Researcher: The target is a universal stress protein from Chloroflexota, possibly a single domain of it. The binder is a 67-residue minibinder with three helices.

Target sequence: MSVEYKKIMVTLDGSTLAAQALPHALALAELHQAELILFRVVQEAHFVEEFVTEGKIQVDQRQEQWLNEATTALDELAAELRLHQLKVTPVVEVGLPAEAIVDYARQHEVSLIVMSTHGRTGLARWVYGSVADKVLRGAPCPVLLVRAVI

Starting binder: SEEREERLAAREEELEEFLEKVKDKFSEDELEKFGALAQLFLNNENGNEAEDDFIFEAIMKFLKKIQ

Co-folded model of the target and the binder:
């Protein structure tokens, strides 16, 4: 009996820490000739604005800026990865990371989630551990956790 | 710049200290929201001083509101 991964999601956030998951996801996608989904979650700007004073126009512009930066970076990465003769699908979602990851994986029948779990210090270690824990509780498929090196 | 990096490191330490004081008091939803804000702070790769201040202020007010 063999396991076949047809859709592999790698979760990214623009950091070098999260990027350490990518070589693992790429290797498995090549081996299985899987679709590689590059998944990045962007925060809702109005959630952040709830705690500071900014006008609605500035909040909307900030949201557009964050979304455009993420989309551009992910599209560039996707173009590079397609040289590996793989179907690469960049996806940018707005919202909370763990919820967005699980919901997308369920909705699109993702067969494997690949993500980083470890940061260098207390705050980053806690942040990435918290997201990983929530994904593991809700994931509809196997999760490969990559322990990022410091 | 070096000044930006020093400021961000000091703010990261402040956030870590605050988290240690209140993390056991957060609900699961509050921990998720804090994690998202903290991730934004940690990964603001193209930020300038105004963006850094915006994110940090939002986090600090969030933490104080829950407390």
């Amino acid at each position: 009996m063999s396991v076949e991964y047809k859709k592999i999601m790698v979760t990214l956030d623009g950091s070098t820490l999260a990027a350490q998951a990518l070589p693992h996801a790429l290797a498995l996608a090549e081996l299985h000739q899987a679709e590689l989904i590059l998944f990045r979650v962007v925060q809702e700007a109005h959630f952040v604005e709830e705690f500071v004073t900014e006008g609605k126009i500035q909040v909307d512009q900030r949201q557009e800026q964050w979304l455009n930066e993420a989309t551009t970076a992910l599209d560039e990465l996707a173009a590079e990865l397609r040289l590996h003769q793989l179907k690469v699908t960049p996806v940018v979602e707005v919202g909370l990371p763990a919820e967005a990851i699980v919901d997308y994986a369920r909705q699109h029948e993702v067969s494997l989630i690949v993500m980083s779990t470890h940061g260098r210090t207390g705050l980053a270690r806690w942040v990435y551990g918290s997201v990983a824990d929530k994904v593991l509780r809700g994931a509809p498929c196997p999760v490969l956790l990559v322990r990022a090196v410091i | 710049s070096e000044e930006r990096e020093e400021r961000l490191a000091a703010r990261e330490e402040e956030l870590e200290e605050f988290l240690e004081k209140v993390k056991d008091k957060f609900s699961e939803d509050e921990l998720e929201k804090f994690g998202a804000l903290a991730q934004l702070f940690l990964n603001n790769e193209n930020g300038n001083e105004a963006e850094d201040d915006f994110i940090f202020e939002a986090i600090m007010k969030f933490l104080k509101k829950i407390q």

What is the site like?

Modeller: It spans target helices and loops, including the stretches from Q43 to W66 and G122 to K134, and mixes hydrophobic and polar side chains. All structures and changes in binding here are computed from modelled interfaces, not measured. Each candidate is compared with the parent sequence, the best design so far.

Researcher: What does L15->Y/L40->M do to the starting binder?

Modeller: It ranks lower. In the parent, binder L15 in helix 1 rests on target L123, and binder L40 in helix 2 on target Q43 and W66. The candidate cannot be placed reliably on the target, so no new contacts explain the result.

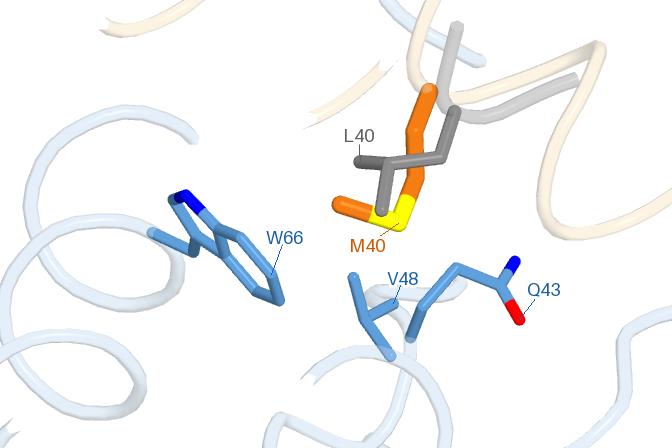
L40->M near target Q43, V48 and W66, with the old side chain gray, the new one orange and target residues blue. Dashes in these pictures mark polar contacts in a single prediction; the discussion ignores those that don't recur across predictions.

Researcher: And E16->F/E32->D?

Modeller: Predicted binding is stronger, and this becomes the parent sequence. In helix 1, the glutamate touches target G122, while phenylalanine also reaches L123, plausibly burying more hydrophobic surface. In helix 2, the shorter aspartate keeps the salt bridge to target K134 but gives up packing against it and L96. Neither substitution can take sole credit.

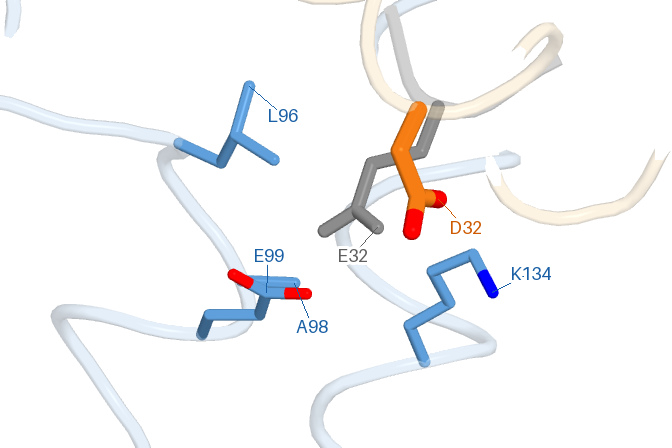
E32->D beside target L96, E99 and K134.

Researcher: How does E12->V/L37->Y/E51->Y fare?

Modeller: It ranks far lower, so the parent stays. Binder position 12 touches target L123 either way. Tyrosine at 37 keeps target F47, adding a hydrogen bond to its backbone and contact with V48. In helix 3, tyrosine at 51 only packs against target R62 and W66, where glutamate makes a salt bridge and a hydrogen bond, respectively. Losing those may outweigh the gains.

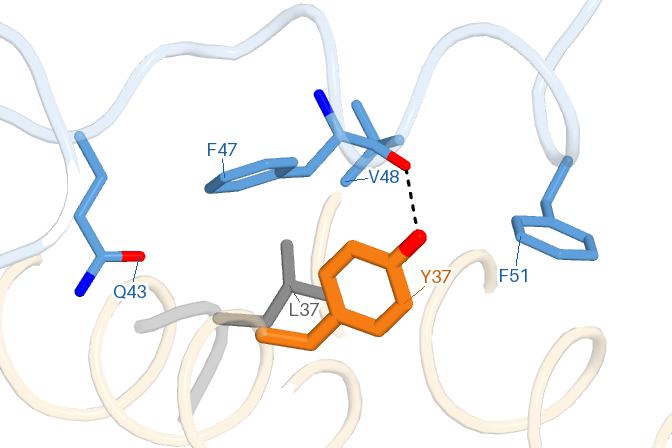
L37->Y near target F47, V48 and F51.

Researcher: What about Q39->L/I66->F?

Modeller: This is expected to enhance affinity, and both substitutions carry forward. In helix 2, binder Q39 touches target V127 and hydrogen-bonds to D13. Leucine gives up that bond but nestles against P97, V127 and Y128, a largely nonpolar patch. Binder position 66 has no consistent contact with either side chain, so leucine is the likelier contributor.

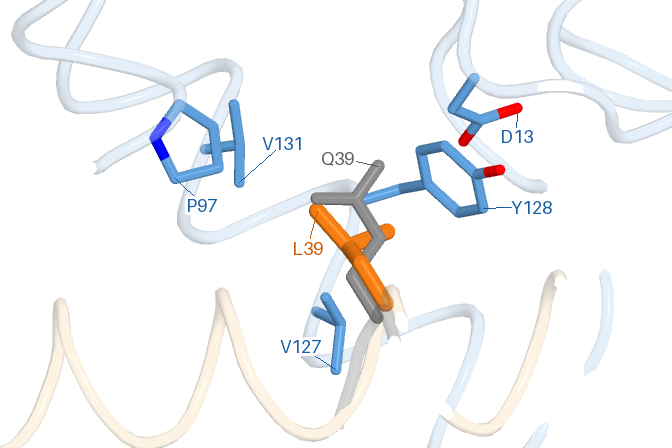
Q39->L among target D13, P97, V127 and Y128.

Researcher: What happens with E28->Y/N43->K?

Modeller: Predicted binding weakens, and the parent is kept. Both sit in helix 2. Tyrosine at 28 replaces a salt bridge to target K134 with simple packing. Lysine at 43 still touches target D13, but loses asparagine's hydrogen bond to it and brings a positive charge near target R40. That repulsion may be part of the cost.

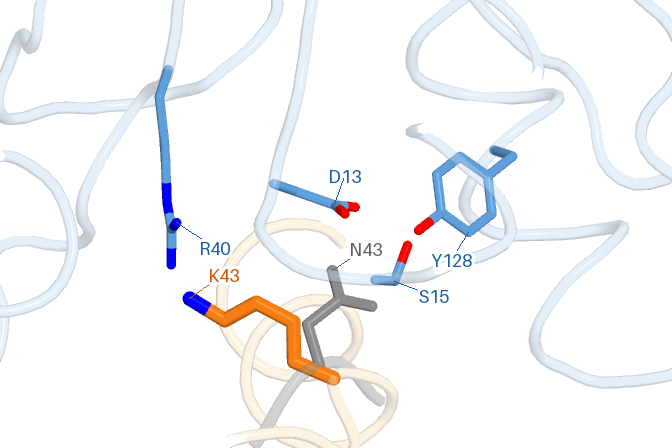
N43->K near target D13, R40 and Y128.

Researcher: And K65->L alone?

Modeller: It ranks about level and is not adopted. The lysine, in helix 3, lies against target F51, whereas leucine only grazes it. Binder K61 gains a hydrogen bond to that residue's backbone, which may compensate.

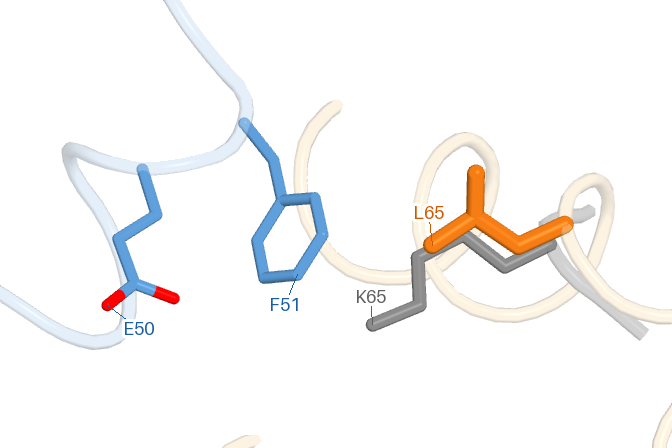
K65->L beside target E50 and F51.

Researcher: How about E28->Y/F34->M?

Modeller: Predicted binding is essentially unchanged, so the parent stands. Tyrosine at 28 loses the salt bridge to target K134 and finds no lasting partner. Methionine at 34, also in helix 2, keeps target W126 but loses phenylalanine's contact with L123. The salt bridge seems dispensable, which points toward N43->K as the earlier problem.

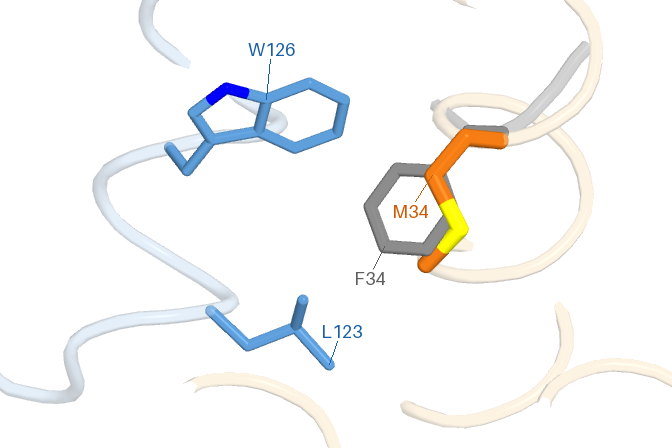
F34->M next to target L123 and W126.

Researcher: What comes of A36->N/L40->M/K65->R?

Modeller: It ranks higher and becomes the parent sequence. In helix 2, alanine at 36 hardly reaches the target, while asparagine contacts target Q43 and F47 and hydrogen-bonds to the E44 backbone. Flexible methionine at 40 retains target Q43 and W66 and adds A45 and V48. Arginine at 65 lies on target F51, as lysine does. Fuller coverage probably helps, though L40->M also appears in the lower-ranked candidate with L15->Y, so its own contribution is uncertain.

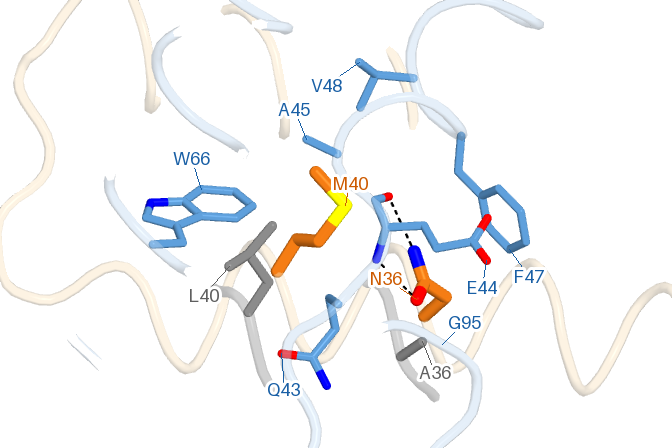
L40->M and A36->N near target Q43, E44, A45, F47, V48 and W66.

Researcher: What does L39->Q/A58->M give?

Modeller: It is expected to reduce affinity and is set aside. Glutamine at 39 regains the hydrogen bond to target D13 and keeps V127 and Y128, but loses Q43 and P97. In helix 3, methionine at 58 adds target F51 to alanine's contact with V48, while binder M40 loses target A45 and V48. This fits a preference for leucine at 39, though crowding from 58 could also contribute.

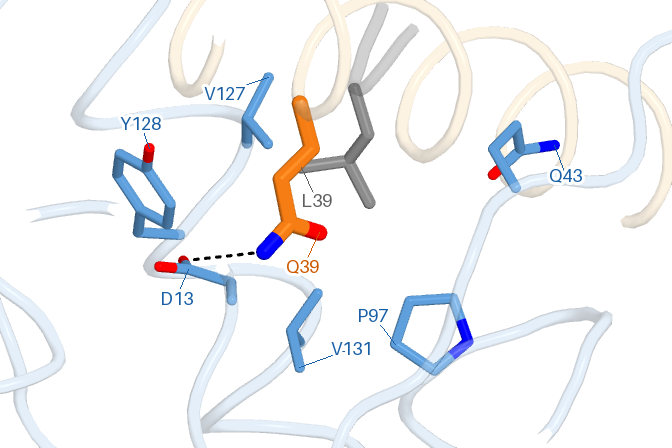
L39->Q among target D13, Q43, P97, V127 and Y128.

Researcher: And F16->E/L37->I?

Modeller: Predicted binding is much weaker, so neither is kept. Glutamate at 16 retains target G122 but loses L123. Isoleucine at 37, branched closer to the backbone, holds target F47 and V48 but loses leucine's contact with F51. Both changes give up hydrophobic packing, and either could matter.

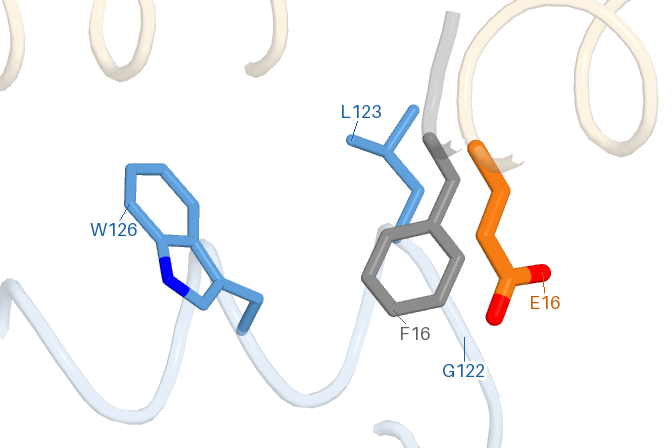
F16->E near target G122, L123 and W126.

Researcher: How does F16->E/D32->E/R65->K compare?

Modeller: It ranks well below the parent, which stays. Binder position 16 again loses target L123. Glutamate at 32 avoids aspartate's closeness to the like-charged target E99, but loses the K134 salt bridge and only brushes L96. Lysine at 65 scarcely meets target F51, where arginine packs. F16->E recurring in large drops makes it a suspect, without isolating it.

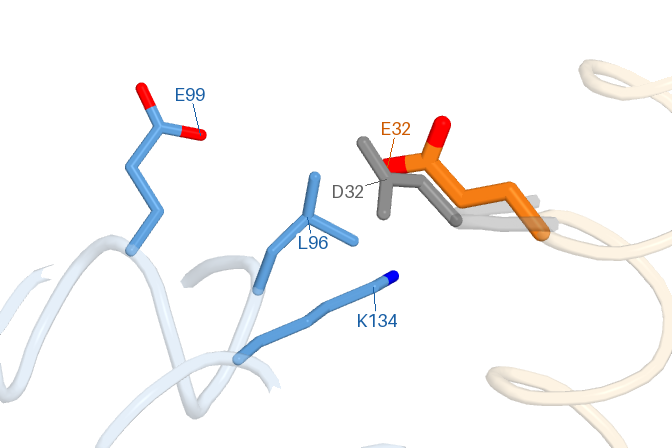
D32->E beside target L96, E99 and K134.

Researcher: What about F16->D/N43->L?

Modeller: A large reduction in affinity is expected, and the parent remains. Aspartate at 16 touches target G122 and hydrogen-bonds to the L123 backbone, but no longer packs on L123. Leucine at 43 rests against target D13 and Y128, losing asparagine's hydrogen bond to Y128. The pair arguably mismatches both places, putting charge by a hydrophobic surface and hydrocarbon by an acid.

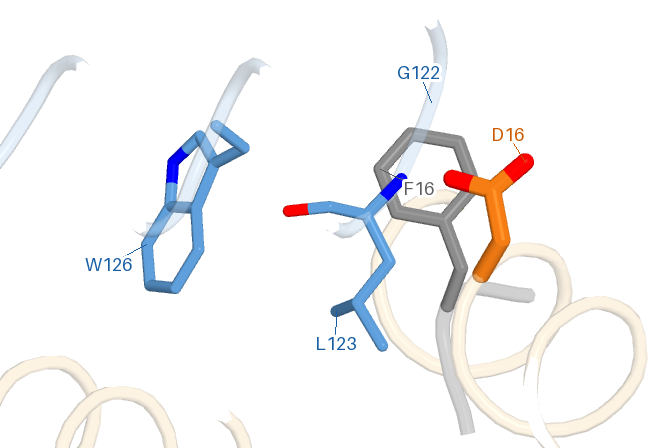
F16->D near target G122, L123 and W126.

Researcher: What does G35->I do?

Modeller: Predicted binding strengthens, making this the parent sequence. Glycine at 35, in helix 2, only skims target V127, while isoleucine packs against S130. Binder F16 and K23 also gain contact with target W126. This substitution alone accounts for the gain, probably by filling empty space and perhaps by steadying the helix, since glycine favors flexibility.

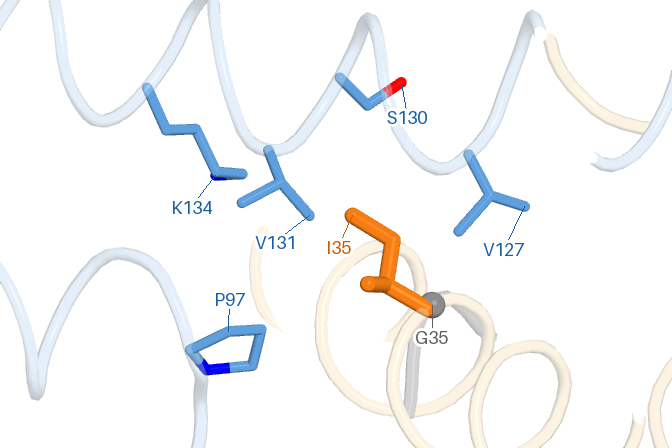
G35->I among target V127, S130, V131 and K134.

Researcher: And F16->G/L19->Y?

Modeller: That candidate ranks much lower and is dropped. Binder F16 covers target G122, L123 and W126, whereas glycine makes only a glancing contact with L123. Tyrosine at 19, also in helix 1, keeps leucine's packing on target W126 and adds a hydrogen bond to it. That apparently cannot replace the missing ring.

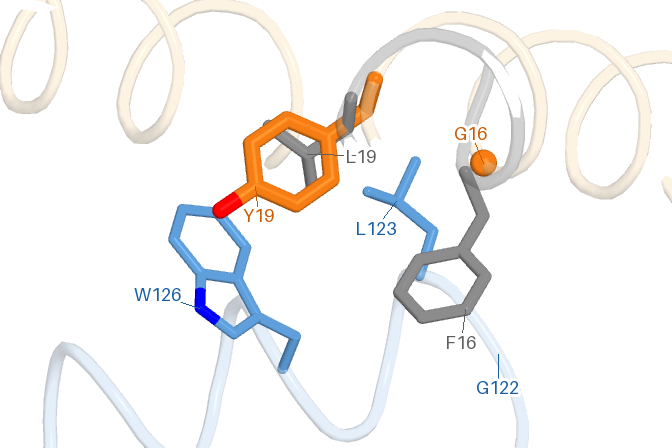
F16->G and L19->Y near target G122, L123 and W126.

Researcher: How does E28->Q/E57->G/A58->L turn out?

Modeller: Predicted binding is weaker, leaving the parent in place. Binder position 28 hardly touches target K134 either way. In helix 3, glycine at 57 loses glutamate's contact with target V52, and leucine at 58 loses alanine's with V48, only grazing F51. Binder L37 also loses target F47 and F51, and binder M40 loses V48, suggesting that bulk at 58 or flexibility at 57 disturbs neighboring packing.

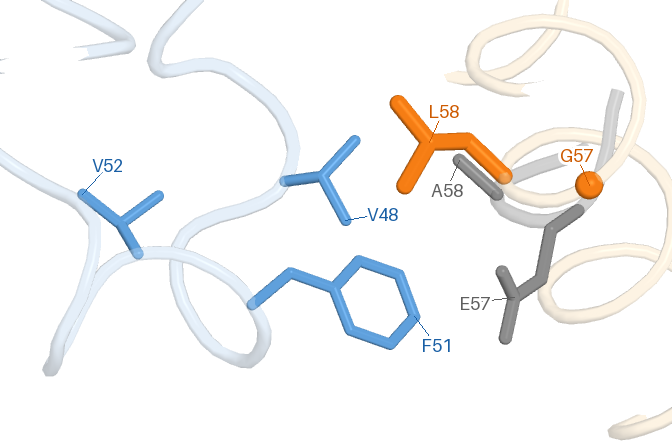
A58->L and E57->G near target V48, F51 and V52.

Researcher: What about A50->K?

Modeller: No real change in affinity is expected, and it is not carried forward. Neither side chain at this helix 3 position has a persistent target contact, which probably explains the tolerance.

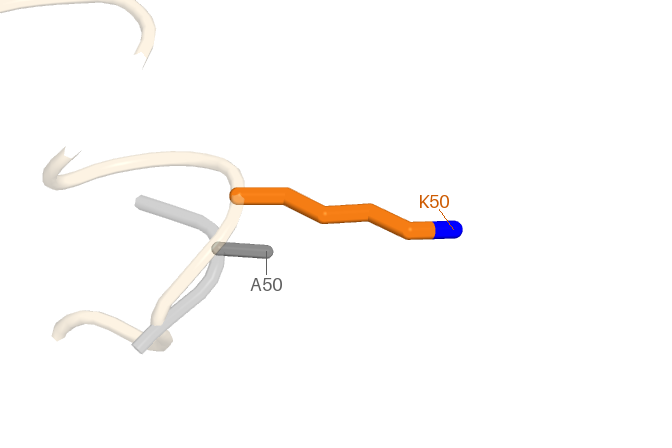
A50->K, with no target residue close enough to be drawn.

Researcher: And M40->F?

Modeller: It ranks lower, so methionine stays. Phenylalanine retains target Q43, V48 and W66 but loses A45. A rigid ring probably follows this surface less well than a flexible chain does.

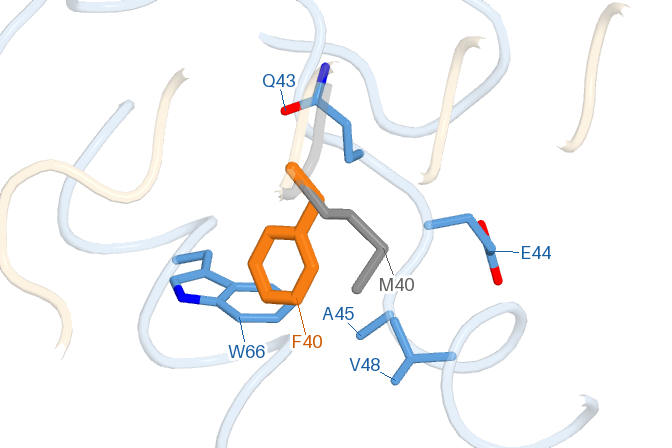
M40->F among target Q43, A45, V48 and W66.

Researcher: Which design is best overall?

Modeller: The one carrying E16->F/E32->D/G35->I/A36->N/Q39->L/L40->M/K65->R/I66->F. It ranks far above the start, with a confidently predicted interface.

Final binder: SEEREERLAAREEELFEFLEKVKDKFSEDELDKFINLALMFLNNENGNEAEDDFIFEAIMKFLKRFQ

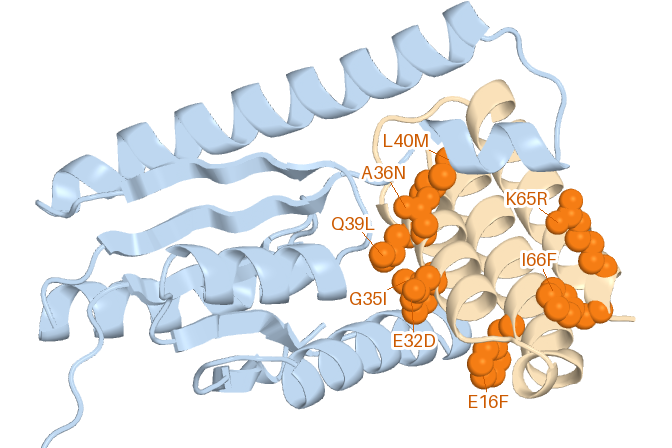
The final complex, with the target pale blue, the binder pale orange and side chains that differ from the start as orange spheres.

Researcher: So what does this target want from a binder?

Modeller: The predictions favor hydrophobic coverage of two areas. Around target L123, W126 and V127, they favor a large nonpolar side chain such as binder F16, along with I35 against target S130 and L39 against target P97, V127 and Y128. Around target F47, V48, F51 and W66, they favor binder L37, flexible M40 and a small residue at 58, with R65 lying on target F51.

Polar residues appear useful where they have a matching partner: binder D32 with target K134, binder N36 with the target E44 backbone, binder N43 with target Y128, and binder E51 with target R62.

On the binder, the predictions disfavor acids or glycine at 16, an aromatic ring at 40, lysine or leucine at 43, and bulk at 58, and adding a hydrogen bond does not ensure a higher rank. Only the gain from I35 and the preference for methionine over phenylalanine at 40 rest on single substitutions; the other preferences are inferred from combined changes.